# Substitutions in a minibinder against TsaE

The target is the tRNA threonylcarbamoyladenosine biosynthesis protein TsaE from Muribaculaceae.

Target sequence: MNISISNIEDLPRAAAEFVAAMGDNRHFAFHAPMGAGKTTFISALCAALGSEDEASSPTFSIVNEYAVAPDAVAPGGSDKIYHFDFYRVETVEELLDMGLDDYWDSGSVCLMEWPENALGFLPDDTVDVRIEVLPDDSRMLTV

Starting binder sequence: PPPGQYTPAERRRIRERIVRNMELILRELYKPGPDIARLRRIVARVLELAAEEDDPILARRARRFAARYQRKIARAAAQ

In silico complex, binder last:
Amino acid sequence: MNISISNIEDLPRAAAEFVAAMGDNRHFAFHAPMGAGKTTFISALCAALGSEDEASSPTFSIVNEYAVAPDAVAPGGSDKIYHFDFYRVETVEELLDMGLDDYWDSGSVCLMEWPENALGFLPDDTVDVRIEVLPDDSRMLTV
Amino acid sequence: PPPGQYTPAERRRIRERIVRNMELILRELYKPGPDIARLRRIVARVLELAAEEDDPILARRARRFAARYQRKIARAAAQ
Repeated sequence: MNISISNIEDLPRAAAEFVAAMGDNRHFAFHAPMGAGKTTFISALCAALGSEDEASSPTFSIVNEYAVAPDAVAPGGSDKIYHFDFYRVETVEELLDMGLDDYWDSGSVCLMEWPENALGFLPDDTVDVRIEVLPDDSRMLTV
Repeated sequence: PPPGQYTPAERRRIRERIVRNMELILRELYKPGPDIARLRRIVARVLELAAEEDDPILARRARRFAARYQRKIARAAAQ
């Protein structure tokens, strides 16, 4: 599946398309070079999922928790979104100490930047999302 | 010794062994042509260390890691 993003103003449409295609998937690993718009897309995606919080990369805290507005929570769904940034993670011990399985088991949407630094600790049902910068400076999400 | 009777040095040693064996699993699994028999032995060692661990949080985390890798190893062995 491919989702094009023409410019920053196209983000809400692209995020809505992503949400419509999610199905039962909850764990998304975003692969993109620095500056490709991972955090910007994740922010738009959180808004499309009904979060009132403004997302920013949790580079130092490693994980941020965002609240989903009560009227946006699906029946049996979670009222939280977890946003991870593994950029600064260097050791297996750091990942072990985070207790990542509790997040994977929460039923909440988990959005992960720099998943390559957490290989081995991601859930088996992780969906890989690639963001490419195209020659015309637009982006293409591939799932 | 039974859980709860370890010195601080003994607790650190068990934790270090858990971490070391997790690192060995990751290093071996991501090689071309991983050694399945070796992976199974290392996962078994993680489970043994988790049973000796007296911190229930660390023990649970180690068991969850081992279970994930039992599944990954089974998939790799079937291919």

All structures and binding changes described here are computational predictions, not laboratory observations.

## Design 1

Q: The starting binder is the current lead. Its V19 touches target E93, and its F65 rests against target F121. Does V19M+F65N leave it binding better or worse?

A: Far worse, by prediction. The variant cannot be placed reliably on the target. Swapping an aromatic ring for a small polar amide may remove a useful hydrophobic contact, but either substitution could be responsible.

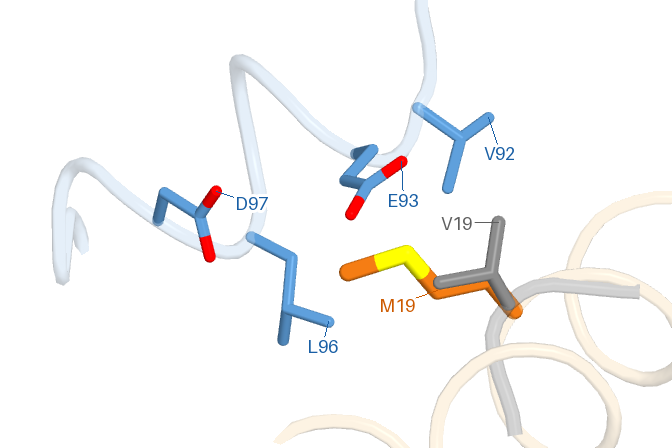
V19M, overlaid on the earlier pose, with the old side chain gray, the new one orange, and target V92, E93, L96 and D97 blue. Only one of the repeated predictions is pictured each time, with dashes for its possible hydrogen bonds; some don't hold up in repeat predictions, and the text doesn't count them.

## Design 2

Q: Binder R61 hydrogen-bonds to the backbone of target L96 and D97 and lies against L96 and G99. Is R61T harmful or helpful?

A: Harmful, the model suggests. No dependable binding arrangement emerges. Threonine is probably too short to reach the backbone oxygens that arginine engages.

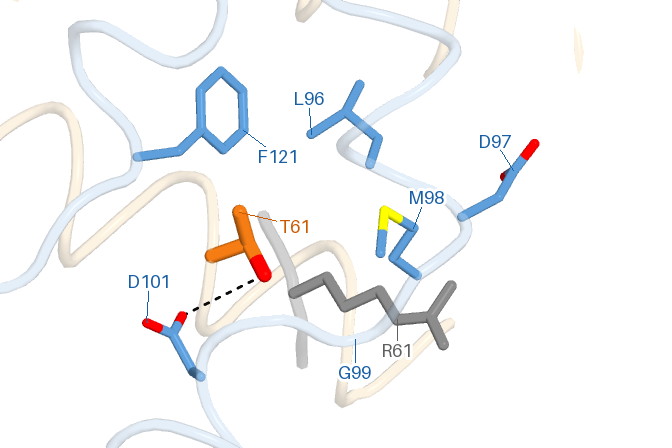
R61T with target L96, D97, G99 and nearby residues.

## Design 3

Q: Binder L58 sits against target L96. Assess whether L58F damages binding.

A: It does; predicted binding suffers. The binder's position becomes uncertain. Both side chains are hydrophobic, so the difficulty may be fitting a larger, rigid ring into the space leucine occupies.

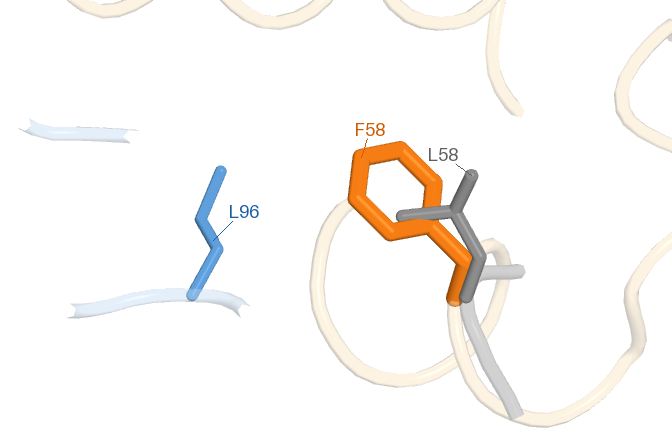
L58F beside target L96.

## Design 4

Q: Binder R15 lies along target E93 and forms salt bridges with E93 and D97. Could you assess whether R15K makes a better or a worse binder?

A: A better binder, as modelled, and it becomes the current lead. K15 keeps the same contacts, while binder V19 now also touches target V92. Lysine preserves the positive charge, and its smaller tip may let the first helix settle more snugly.

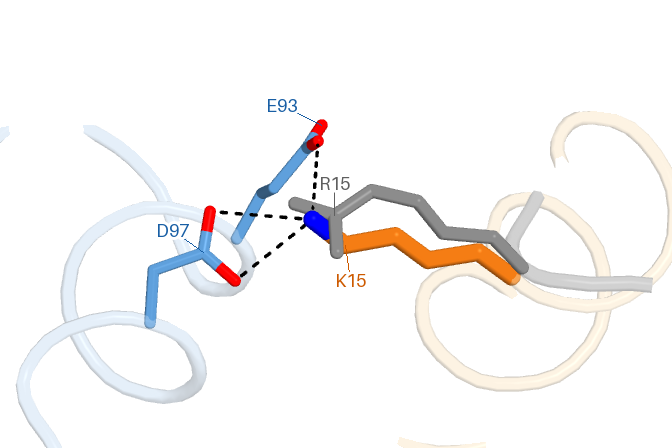
R15K with target E93 and D97.

## Design 5

Q: Binder L26 only grazes target V92, L119, G120 and F121. Tell me whether L26W binds better or worse than the current lead.

A: Worse, in the prediction. Tryptophan presses against all those target residues and also reaches L95, N117 and A118. Broader contact need not mean a better fit: the bulky ring may crowd the target loop.

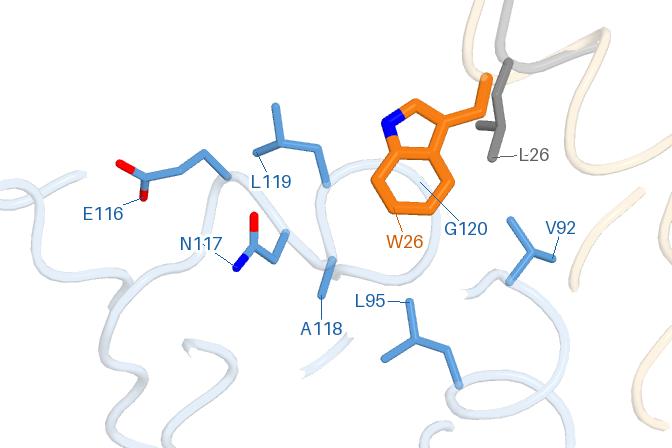
L26W with target V92, L95 and the stretch from E116 to G120.

## Design 6

Q: Binder R27 and L29, in the first helix, make no lasting contact with the target. Is R27A+L29I harmful or helpful?

A: Very helpful, according to the model, and both substitutions join R15K in the current lead. Neither new residue engages the target consistently, so contacts do not explain the gain. An effect on the binder's own fold is possible, and neither substitution can be credited alone.

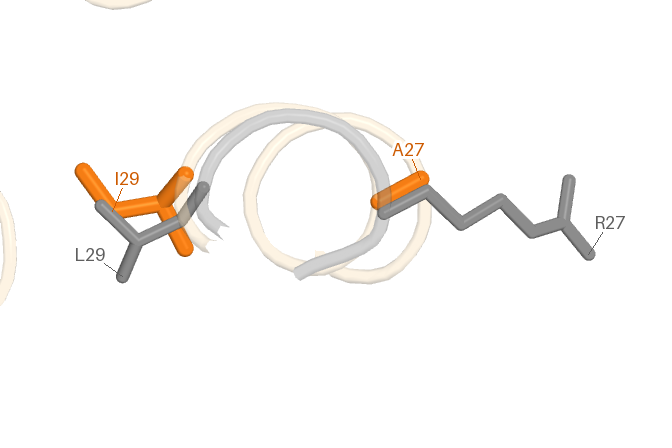
R27A+L29I, with no target residue near enough to show.

## Design 7

Q: Binder M22 nestles against target V92 and L96. Assess whether M22Q damages binding.

A: It does; computed binding suffers badly. The model finds no trustworthy placement for the binder. Glutamine is close to methionine in size, which points to polarity as the cause: its amide would give up water to face side chains that offer no hydrogen bonds.

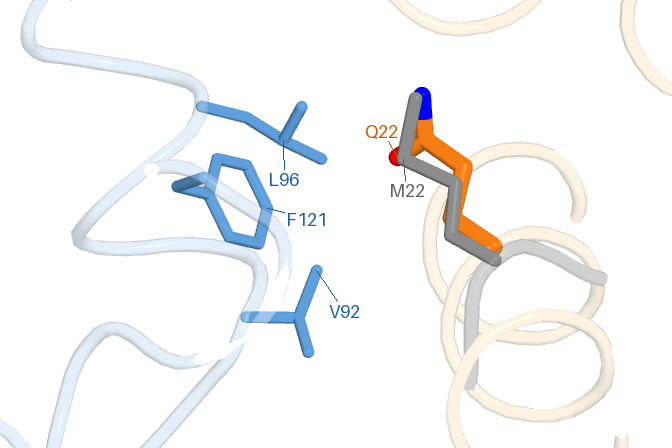
M22Q with target V92, L96 and F121.

## Design 8

Q: Binder A76, near the end of the third helix, has no regular partner on the target. Would A76I make a better or a worse binder?

A: Neither; it stays comparable in the prediction, and the current lead keeps alanine. Isoleucine finds no partner either, so its extra hydrophobic surface probably goes unused.

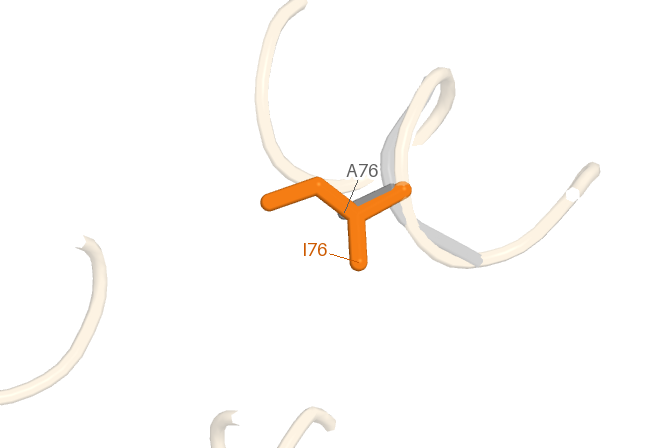
A76I, with no target residue in drawing range.

## Design 9

Q: Binder R68 forms a salt bridge with target D101. Tell me whether R68L leaves binding better or worse.

A: Far worse, as computed. The salt bridge disappears, and leucine instead lies against target D124. A nonpolar side chain is probably a poor match for these acidic surroundings, where arginine supplies a complementary charge.

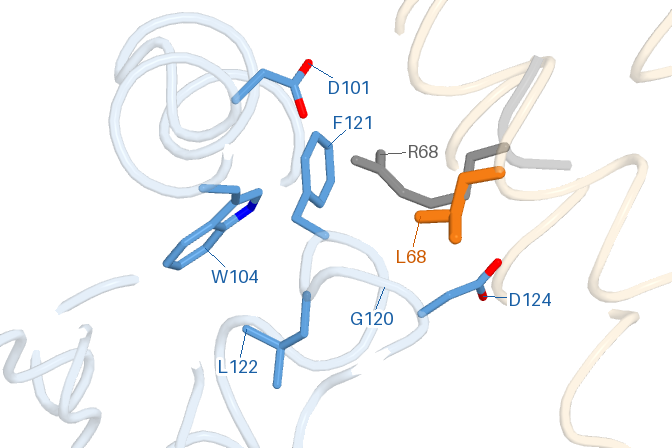
R68L with target residues including D101, F121 and D124.

## Design 10

Q: In the current lead, binder V19 touches target V92 and E93. Is V19I harmful or helpful?

A: Neither, the prediction suggests, so valine stays. Isoleucine retains those contacts and extends to target L96. The site seems to accept a slightly larger branched hydrophobic residue without rewarding it.

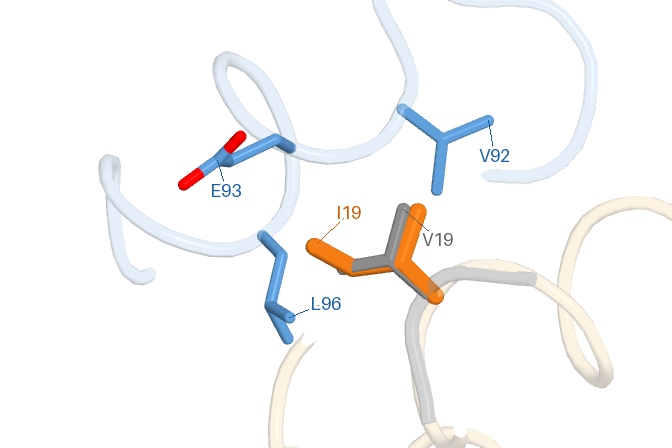
V19I with target V92, E93 and L96.

## Design 11

Q: Binder L26 makes contact with target G120. Assess whether L26Y damages binding.

A: It does; predicted binding falls sharply. Tyrosine lies against target L119 and G120. Binder R64 gains a salt bridge to target D101, and binder R68 a hydrogen bond to the backbone of target L122, but binder K72 loses its bridge to target D124. As with tryptophan, a large ring here may push the binder into a less favorable position.

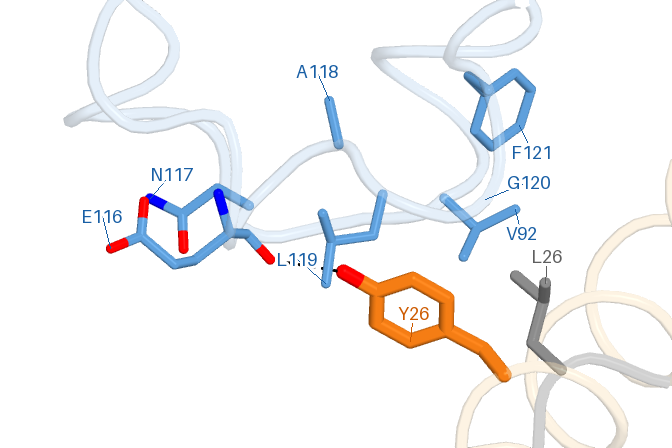
L26Y with target V92 and the stretch from E116 to F121.

## Design 12

Q: Binder R71 makes a salt bridge with target D124. Could I trouble you to assess whether R71K gives a better or a worse binder?

A: Neither; modelled binding stays comparable, and the current lead is unchanged. Lysine holds no persistent contact with the target. The bridge may contribute little, as is common for charge pairs exposed to water, or the retained positive charge may be enough.

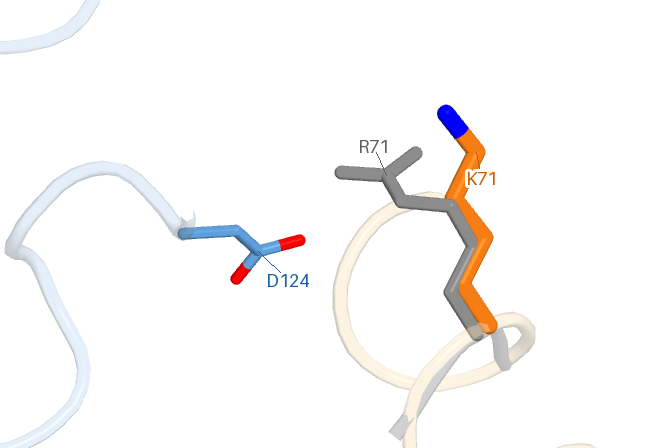
R71K near target D124.

## Design 13

Q: Binder E23 leans on target V92. Does E23K leave binding better or worse than in the current lead?

A: Much worse, the model predicts. Lysine still touches target V92, so that contact does not explain the drop. Reversing the charge might upset the binder's own electrostatics, since its first helix is already rich in arginine.

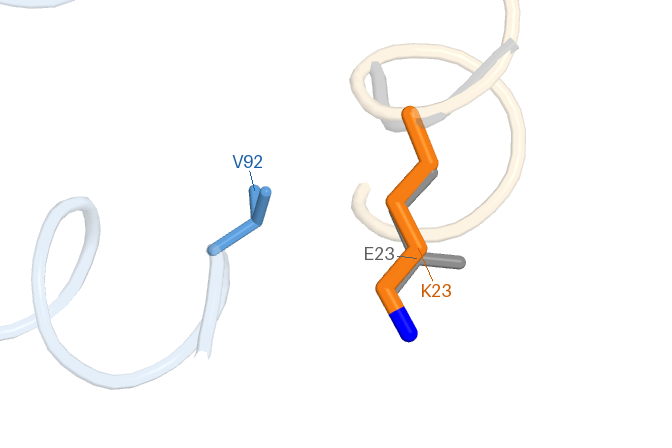
E23K beside target V92.

## Design 14

Q: Binder Y69 rests on target G120 and hydrogen-bonds to its backbone. Is Y69M harmful or helpful?

A: Helpful, by prediction, and it is carried into the current lead. Methionine still touches target G120 but gives up the hydrogen bond, while binder Y30 and R68 now bond to that backbone. Binder R64 gains a salt bridge to target D101, and binder K72 loses its bridge to target D124. The slimmer, flexible side chain may give its neighbors better access to the target loop.

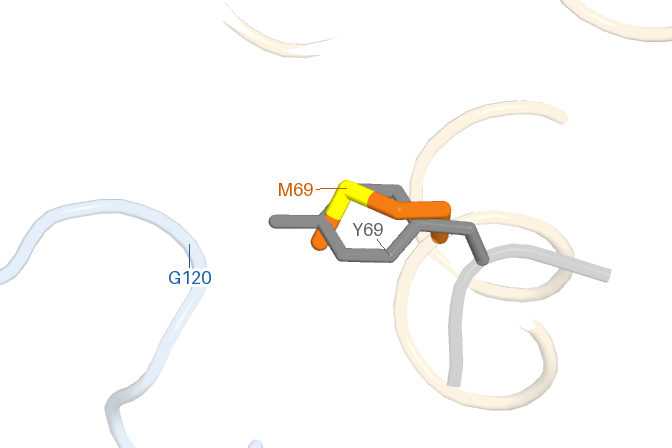
Y69M beside target G120.

## Design 15

Q: Binder E23 touches target V92, and binder F65 meets target F121. Assess whether E23Q+F65I damages binding.

A: It does; expected binding suffers greatly. Both new residues keep their partners, but hydrogen bonds are lost from binder R61 to the backbone of target L96 and from binder R68 to that of target G120. Losing the ring may shift the third helix, though the lost negative charge could matter as much.

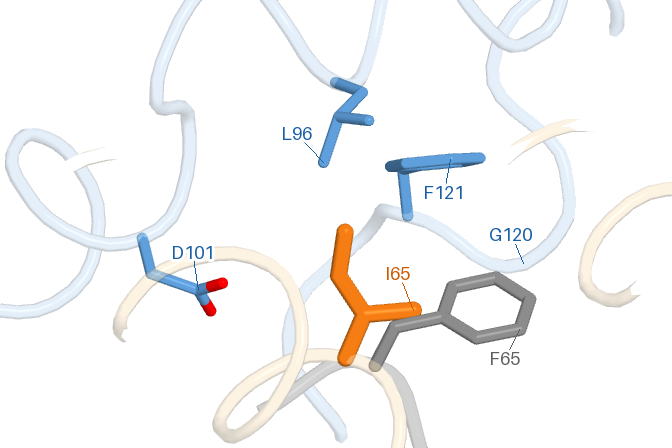
F65I with target L96, D101, G120 and F121.

## Design 16

Q: In the current lead, binder L26 lightly brushes target V92, L119, G120 and F121. Could you judge whether L26G makes a better or a worse binder?

A: A worse binder, as computed. Glycine keeps no hold on the target. Binder Y30 gains a hydrogen bond to the backbone of target L119 and binder F65 reaches target G120, while binder R60 loses its salt bridge to target D102. Glycine may leave a gap and make the helix less stable.

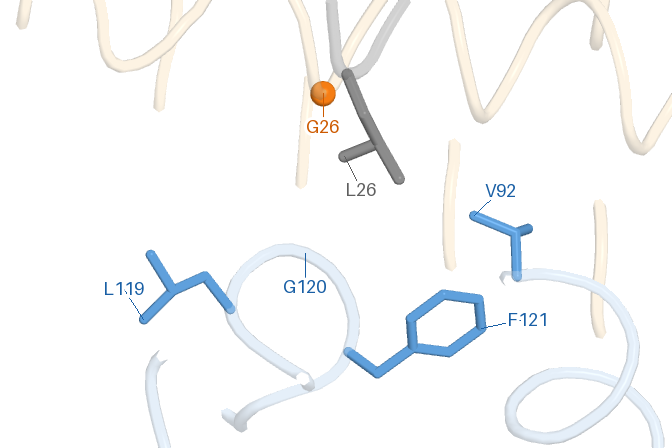
L26G with target V92, L119, G120 and F121.

## Design 17

Q: Binder L26 again starts in faint contact with target V92, L119, G120 and F121. Tell me whether L26I leaves binding better or worse.

A: Neither; predicted binding looks about equal, so leucine remains. Isoleucine sits against target L119 and G120, and binder F65 also meets target G120. With tryptophan, tyrosine and glycine all faring worse, this position appears to suit a medium-sized aliphatic side chain.

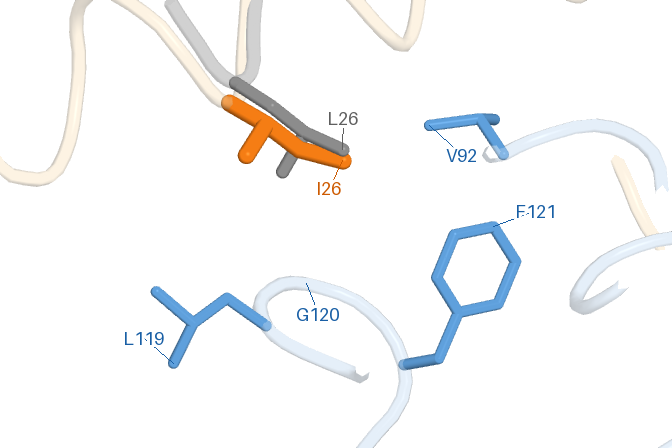
L26I with target V92, L119, G120 and F121.

## Design 18

Q: Binder V19 lies against target V92 and E93. Is V19R harmful or helpful?

A: Very harmful, in the model. Arginine forms a salt bridge with target E93 but loses touch with target V92, and binder K15 no longer lies closely along E93. The new charge pair probably cannot repay the loss of a hydrophobic contact that valine and isoleucine both provide.

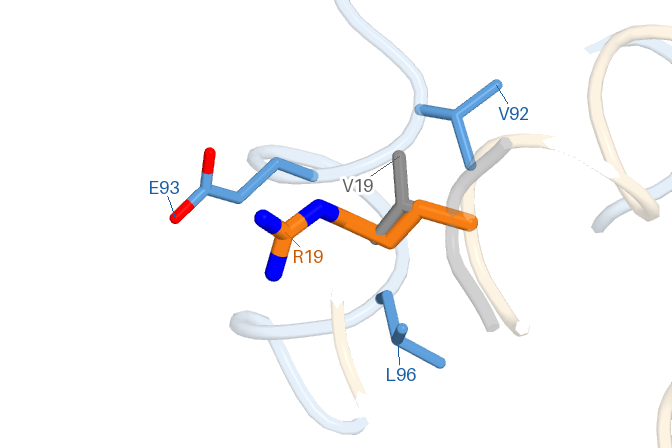
V19R with target V92, E93 and L96.

## Design 19

Q: Binder I14, in the first helix, and binder D54, in a loop, have no sustained contact with the target. Assess whether I14L+D54E damages binding.

A: It doesn't; predicted binding is stable, and the current lead stands. The new residues also stay out of the interface. Both substitutions preserve side-chain character, which probably explains why the pair makes little difference.

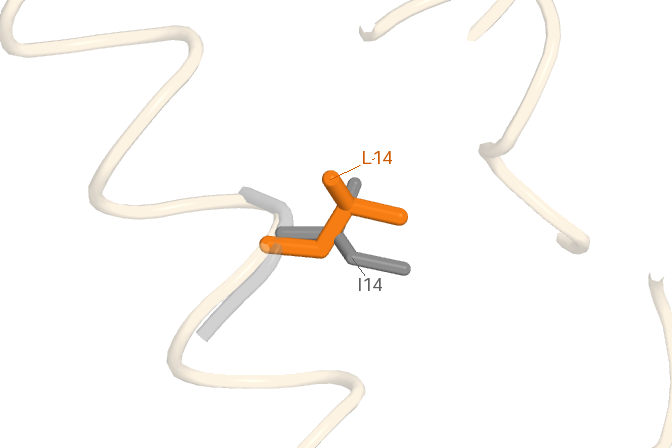
I14L, with no target residue close enough to appear.

## The best design and what the target wants

Design 14 is the best overall. It carries R15K+R27A+L29I+Y69M and is predicted to bind far better than the starting binder, with a confidently modelled interface.

Final binder sequence: PPPGQYTPAERRRIKERIVRNMELILAEIYKPGPDIARLRRIVARVLELAAEEDDPILARRARRFAARMQRKIARAAAQ

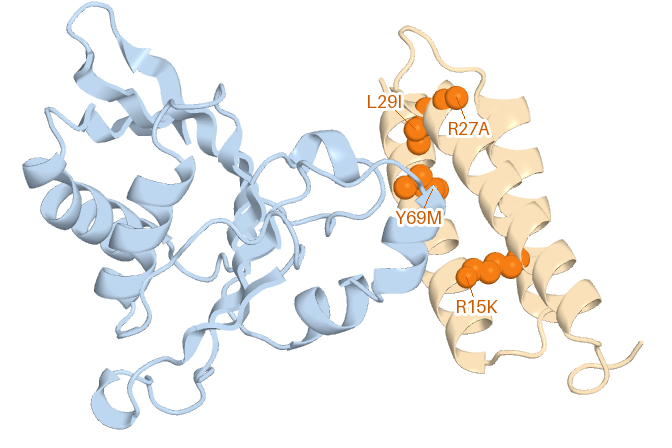
The whole final complex, with the target pale blue, the binder pale orange and the side chains that differ from the start as orange spheres.

The predictions favor a closely fitted hydrophobic center, presented by the binder's first and third helices to target V92, L96 and F121. On the binder, that means methionine at 22, valine or isoleucine at 19, leucine at 58, and leucine or isoleucine at the edge position 26. Binder F65 also looks worth keeping, although it is only ever changed alongside another residue.

Around that center, they favor long, positively charged side chains facing the target's acids and exposed backbone. Binder K15 pairs with target E93 and D97, binder R61 holds the backbone of target L96 and D97, and binder R68 links target D101 with the loop around G120. Binder R60 and R64 add salt bridges whose importance is untested, while position 71 accepts lysine as readily as arginine. Methionine is preferred to tyrosine at binder position 69, and binder A27 and I29 are favored as a pair despite lying outside the interface.

The predictions argue against aromatic rings at binder positions 26 and 58, glycine at 26, a polar residue at 22, a positive charge at 19 or 23, and shorter, uncharged replacements for R61 or R68.